A protein surface that mixes exposed hydrocarbon with charged groups poses a double problem: a binder must cover the nonpolar parts while leaving each charge a partner or access to water. The target here, a bacterial putative zinc ribbon domain-containing protein, presents such a surface, with helices rich in phenylalanine and valine beside loops that carry both nonpolar and charged side chains.

Target sequence: MERVYKNCQSCGMPMKRDDHGGGTNADGSRNVMYCSHCYQDGRFTVRNITVEDMKVQVRGKLKAVGFPGFVASFFTRNLHKLERWKIHTMAVE

Starting design, a helical minibinder of 78 residues: SPDKEAVEWIIRALERIKEAVANPPPEELELMIKIGKIFIKVVQRVRGKVAPKYHDALDEVLRIFRAGVRKLKRLYNQ

Co-folded model of the target and the binder:
């Protein structure tokens, strides 16, 4: 069974590296779009943040590992293309 | 653990770069080669700091980055 998304659509983490193979929906089923760190019980675990806030967090982690800032920026340059950051709350009634 | 977290972030970065290297924009080739060489140096440094149980994973990461840089250099020299 092939997963639709190779990377978590919130943080970009490879889904194959997720300990649980995905987050959890509200009904307890496996979510194949977001990783278990980002999505639990049908909700994002880190709420009320922008994609720019997420980029800052990811860049900070990469810098802590030892990557220069411009490399960290390269890694995060396409984060806004992930599905979480495209979805607006007004699409749901 | 700090070692596990560092290795996970390196693997995460690798997966993103593999995607970029699959269809590299020609105007970004020089930058991507520079970034790949820096990734190799950072991974080597992290390998020297972390527990030996992570070395096989980091050696595989190094192999993939080196292959990626070689591919990019071939494309850049066309």
């Amino acid at each position: 069974m092939e997963r639709v998304y190779k990377n978590c659509q919130s943080c970009g983490m490879p889904m194959k590296r997720d300990d649980h193979g995905g987050g959890t929906n509200a009904d307890g089923s496996r979510n194949v779009m977001y990783c278990s760190h980002c999505y639990q019980d049908g909700r994002f675990t880190v709420r009320n943040i922008t994609v720019e806030d997420m980029k800052v967090q990811v860049r900070g982690k990469l810098k802590a590992v030892g990557f220069p800032g411009f490399v960290a920026s390269f890694f995060t340059r396409n984060l806004h293309k992930l599905e979480r950051w495209k979805i607006h709350t007004m699409a749901v009634e | 653990s700090p070692d596990k977290e560092a290795v996970e972030w390196i693997i995460r970065a690798l997966e993103r770069i593999k995607e970029a290297v699959a269809n590299p924009p020609p105007e970004e080739l020089e930058l991507m080669i520079k970034i790949g060489k820096i990734f190799i140096k950072v991974v080597q440094r992290v390998r020297g700091k972390v527990a030996p149980k992570y070395h096989d994973a980091l050696d595989e990461v190094l192999r993939i980055f080196r292959a990626g840089v070689r591919k990019l250099k071939r494309l850049y020299n066309q």

The binder's first helix runs past target Met13, Pro14 and Arg17 and also touches target Val58, Leu62 and Phe75. Its second helix covers target Phe67, Pro68, Phe70, Val71 and Phe74. All structures, and all effects of mutation on binding, are computed rather than measured. Each candidate is made from the best design so far.

The first candidate changes Glu8 to Asp in the first helix, where the glutamate has no lasting contact with the target. Against the starting design, the variant wins on predicted affinity and is carried forward. Asp8 forms a salt bridge with target Arg17. Since the charge is unchanged, the shorter side chain probably holds its carboxylate in a better place for pairing.

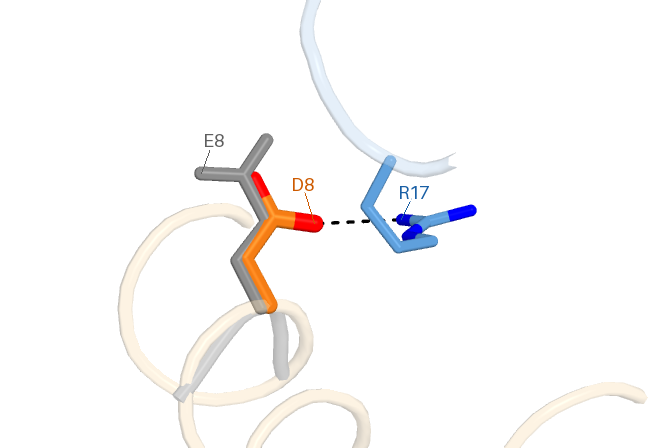
Glu8 to Asp beside target Arg17, with the old side chain in gray, the new one in orange and the target in blue. The close-ups each come from a single predicted structure, whose polar contacts are dashed; the text counts only contacts that most of the models share.

Mutating Asp8 to Asn replaces the carboxylate paired with target Arg17 by a neutral amide of similar size. The modelled grip on the target loosens, and Asp8 stays. The variant cannot be placed reliably on the target, so its contacts are unknown. Taken with the glutamate, it suggests that this position needs both negative charge and the appropriate reach.

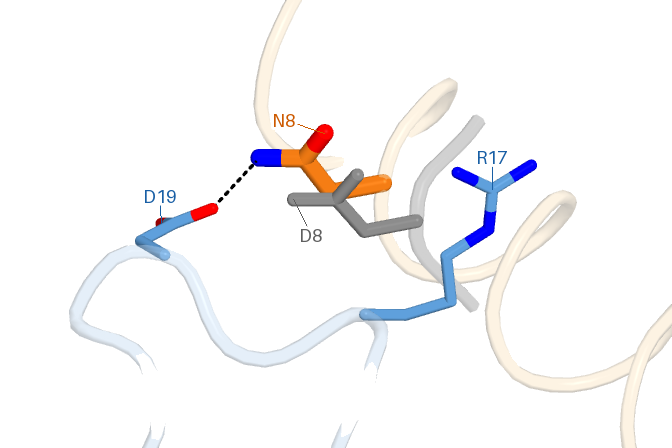
Asp8 to Asn, with target Arg17 and Asp19.

In the second helix, Ile38 to Thr puts a smaller, more polar residue where isoleucine rests against target Pro68, Phe70 and Val71. For binding, the mutation is predicted to be neutral, and it is not kept. Threonine touches the same residues, perhaps because it shares isoleucine's branching close to the backbone.

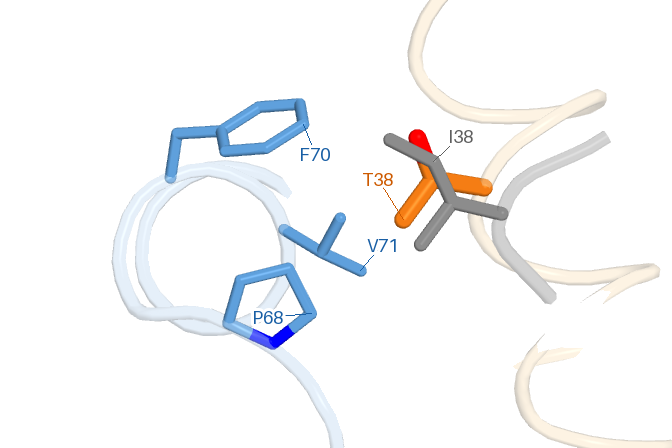
Ile38 to Thr, with target Pro68, Phe70 and Val71.

The next candidate combines Lys4 to Gln and Glu15 to Arg in the first helix with Phe39 to Val in the second. The lysine pairs with target Asp19, the glutamate lies against target Pro14, and the phenylalanine meets target Phe67 and Phe75. Under these mutations, computed affinity goes down, and the set is dropped. No dependable model of the complex emerges. Loss of aromatic packing or of the ion pair could be responsible, but the effects cannot be separated.

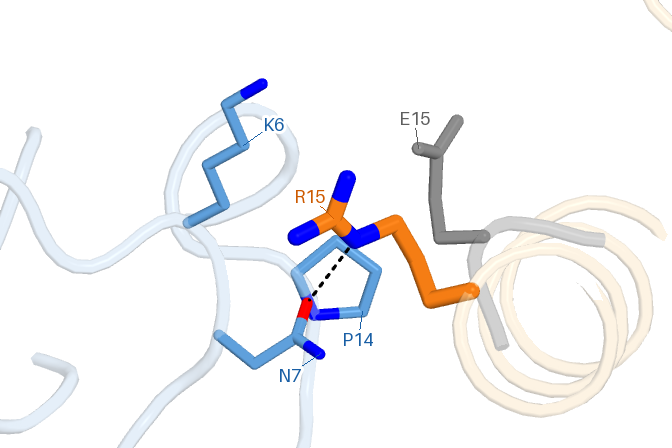
Glu15 to Arg, with target Lys6, Asn7 and Pro14.

Lys4 to Asn, Arg12 to Val and Ile38 to Arg together alter the partner of target Asp19, a first-helix arginine lying on target Met13 and Pro14, and the isoleucine over target Pro68, Phe70 and Val71. Against the best design so far, this variant ties on predicted affinity and is set aside. Asn4 loses the salt bridge, Val12 keeps the arginine's neighbors, and Arg38 gives up target Phe70, which binder Ile35 now touches. Unless the changes offset one another, neither that salt bridge nor the charge at position 12 seems essential.

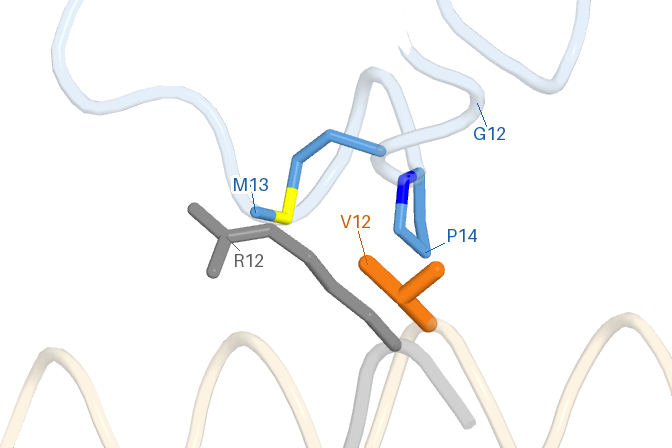
Arg12 to Val, with target Gly12, Met13 and Pro14.

Arg12 to Phe, made alone, exchanges the flexible cation on target Met13 and Pro14 for an aromatic ring. The predicted grip tightens greatly, and this becomes the best design so far. Phe12 contacts target Gly12 and Met13 and reaches target Val58 and Leu62, while binder Trp9 also comes against target Met13. The ring probably fills a nonpolar space between the target's loop and helix, bridging surfaces that neither arginine nor valine joins.

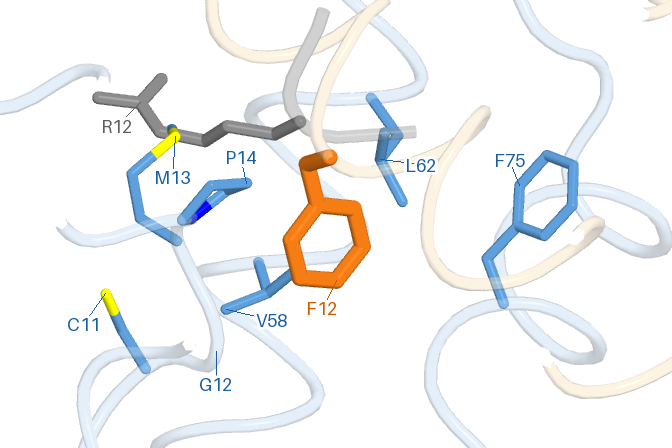
Arg12 to Phe among target Gly12, Met13, Pro14, Val58 and Leu62.

Farther along the first helix, Ala20 to Trp enlarges a residue that only grazes target Phe74 and Arg77. The mutation is computed to be detrimental to binding, so alanine remains. Tryptophan does lie against target Phe74, but binder Met32 loses its contact with that ring. The bulky indole may displace existing packing more than it adds to it.

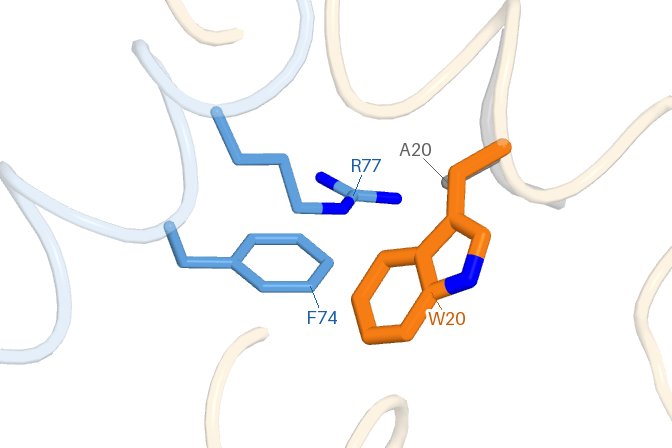
Ala20 to Trp, with target Phe74 and Arg77.

Another candidate makes Lys4 to Tyr, Phe12 to Ile and Arg16 to Ser, all in the first helix. Lys4 now pairs with target Asp19 and hydrogen-bonds to the backbone of target Arg17, and Phe12 spans the target's loop and helix. Arg16 hydrogen-bonds to the backbone of target Gly12 and leans on target Phe75. Predicted affinity goes down sharply, and none of the mutations is kept. Tyr4 only brushes the target, Ile12 retains just target Met13, and Ser16 bonds to the backbone of target Phe75 instead. Binder Asp8 and Trp9 also lose packing. Removal of the ring is a plausible cause, though all three mutations may contribute.

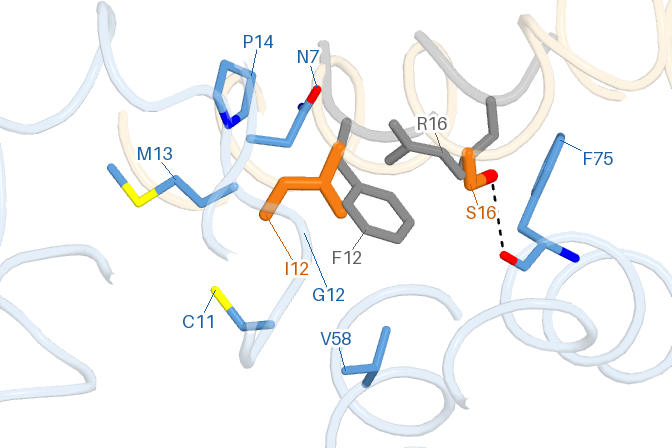
Phe12 to Ile and Arg16 to Ser, with target Gly12, Met13, Val58 and Phe75.

Ile11 to Glu puts an acid at a first-helix position that rests against target Arg17. The variant ties with the best design so far on computed affinity and is not adopted. Glu11 touches the same arginine without forming a salt bridge, possibly because binder Asp8 already supplies a countercharge.

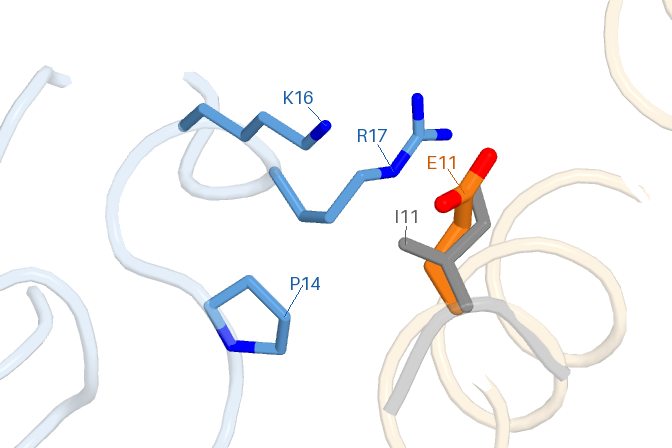
Ile11 to Glu, with target Pro14, Lys16 and Arg17.

Ile35 to Gly removes a second-helix side chain seated among target Val71, Phe74 and Phe75. The modelled grip loosens, and isoleucine is retained. Glycine makes only glancing contact with target Phe70 and Val71, and a new salt bridge from binder Glu28 to target Arg77 does not make up the difference. The likely costs are lost hydrophobic burial and a more flexible helix.

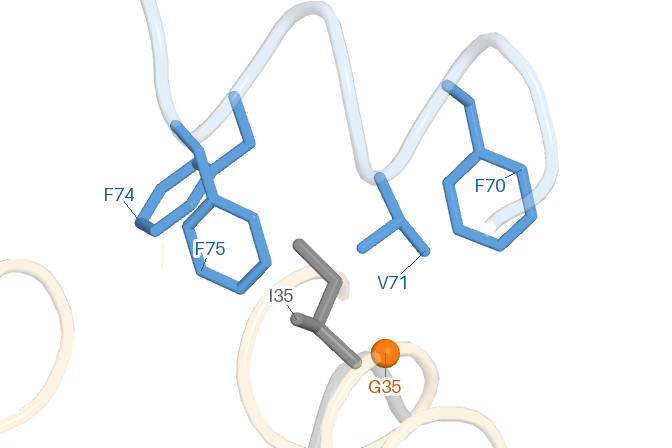
Ile35 to Gly, with target Phe70, Val71, Phe74 and Phe75.

Ile11 to His and Ile17 to Phe in the first helix come together with Phe65 to Leu in the third. The isoleucines touch target Arg17 and Phe75, respectively, while Phe65 has no persistent target contact. For binding, the combination is predicted to be beneficial, and all three mutations are carried forward. His11 and Phe17 keep the same partners, and Leu65 stays out of the interface. Nearby, binder Ala13 gains target Phe67 and binder Glu15 gains target Pro14, although binder Trp9 and Met32 lose some packing. A small resettling of the helices may explain the gain, but no single mutation can be credited.

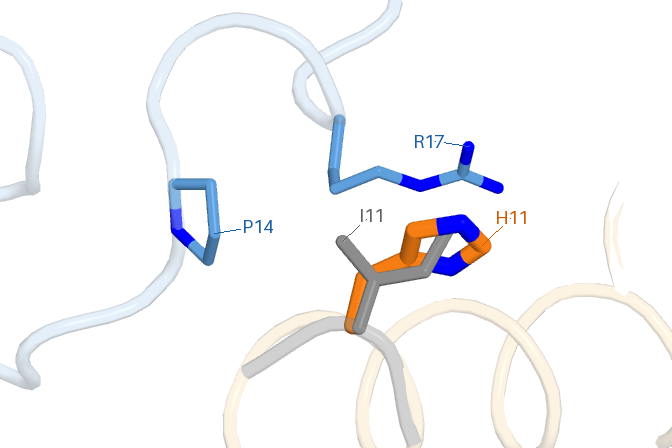
Ile11 to His, with target Pro14 and Arg17.

Glu15 to Lys reverses a charge that now pairs with target Lys6 and lies against target Pro14. Under this mutation, expected affinity holds steady, and glutamate stays. The lysine still touches the proline and hydrogen-bonds to target Asn7, so one polar interaction appears to substitute for another.

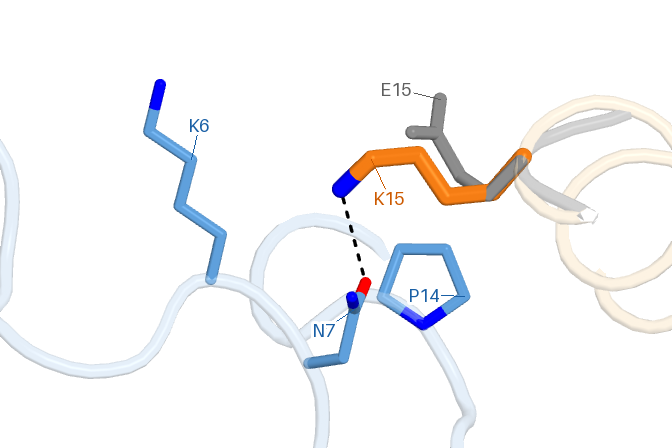
Glu15 to Lys, with target Lys6, Asn7 and Pro14.

Leu31 to Tyr introduces a ring where the second helix meets target Phe70 and Phe74. Against the best design so far, the variant ties on modelled affinity and is left behind. Tyrosine contacts the same phenylalanines, which suggests that leucine already covers them adequately.

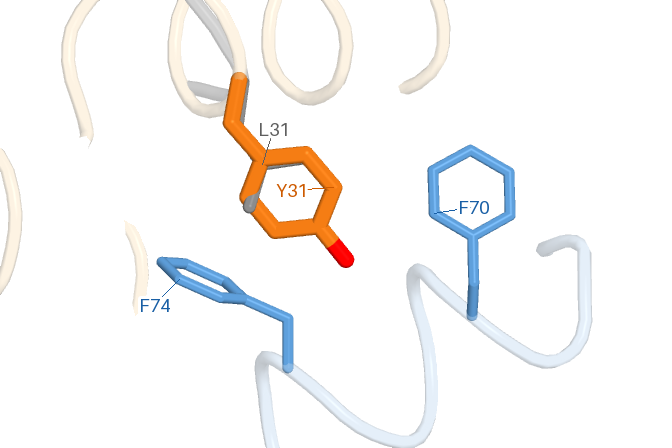
Leu31 to Tyr, with target Phe70 and Phe74.

Gly68 to Leu adds a side chain in the third helix, at a position with no stable target contact. The predicted grip neither tightens nor loosens, and glycine is kept. Leucine also stays clear of the target, which presumably explains the indifference.

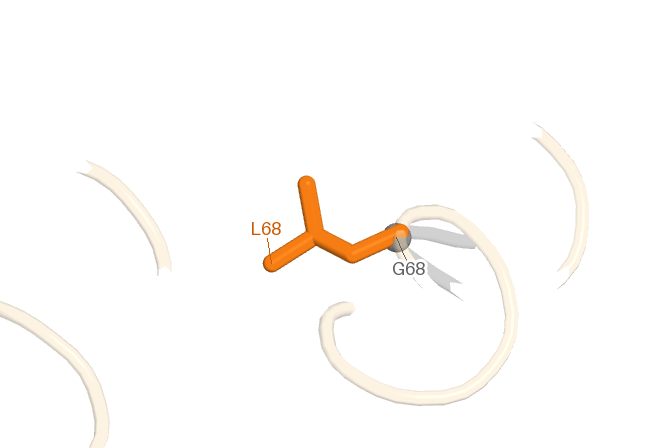
Gly68 to Leu, with no target residue near enough to be drawn.

Val7 to Ile, Phe17 to Met and Val46 to Phe alter the first two helices. The valines lightly touch target Arg17 and Val65, respectively, and the phenylalanine rests on target Phe75. The set is computed to be neutral for binding and is not retained. Ile7 remains marginal, Phe46 finds no steady partner, and Met17 preserves the contact with target Phe75. Position 17 therefore seems not to require an aromatic ring.

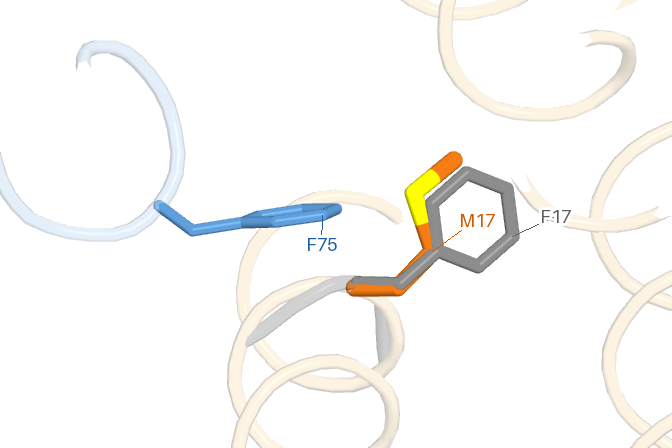
Phe17 to Met, with target Phe75.

Phe12 to Met is combined with Glu15 to Trp and Val42 to Trp. The phenylalanine touches target Gly12, Met13, Val58 and Leu62, the glutamate meets target Lys6 and Pro14, and the second-helix valine fits against target Val65, Gly66 and Phe67. Predicted affinity goes down steeply, and the candidate is discarded. Met12 touches only the target's loop, Trp15 trades its partners for target Asn7, and Trp42 shifts to target Gly66 and Pro68. Binder Arg16 also loses its hydrogen bond. As with Ile12, the loss accompanies a retreat from target Val58 and Leu62, although either tryptophan may share the blame.

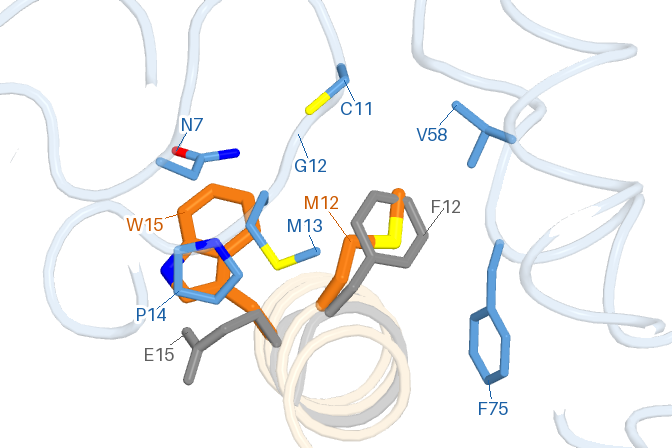
Phe12 to Met and Glu15 to Trp, with target Asn7, Gly12, Met13, Pro14 and Val58.

The best design overall carries Glu8 to Asp, Ile11 to His, Arg12 to Phe, Ile17 to Phe and Phe65 to Leu, and is predicted to bind far better than the starting design.

Its sequence: SPDKEAVDWIHFALERFKEAVANPPPEELELMIKIGKIFIKVVQRVRGKVAPKYHDALDEVLRILRAGVRKLKRLYNQ

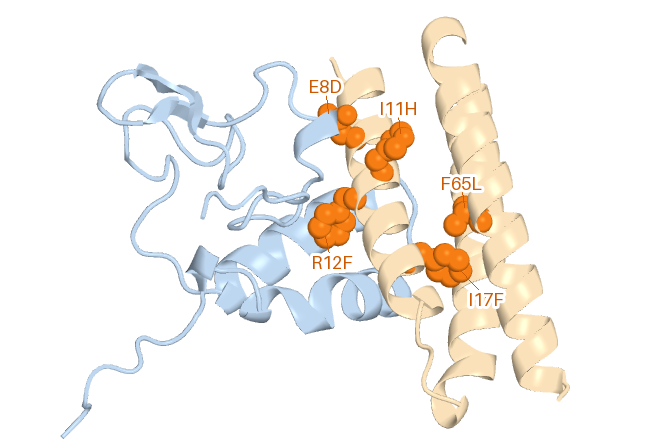
The whole final complex, with the target in pale blue, the binder in pale orange and the side chains that differ from the start as orange spheres.

The predictions favor, above all, phenylalanine at binder position 12, linking target Gly12 and Met13 to target Val58 and Leu62. They also favor a short acid at position 8, facing target Arg17, and a substantial hydrophobic side chain at position 35. Around these, binder Trp9, Phe39 and Val42 supply nonpolar packing and binder Arg16 a hydrogen bond to the target's backbone, though none of them is tested alone. Binder positions 11, 15, 17, 31 and 38 accept alternatives that largely preserve their packing. The changes to avoid, by these predictions, are neutralizing Asp8, stripping the side chain from Ile35 and placing tryptophan at position 20. Combined mutations also argue, less directly, against exchanging Phe12 or Phe39 for an aliphatic residue.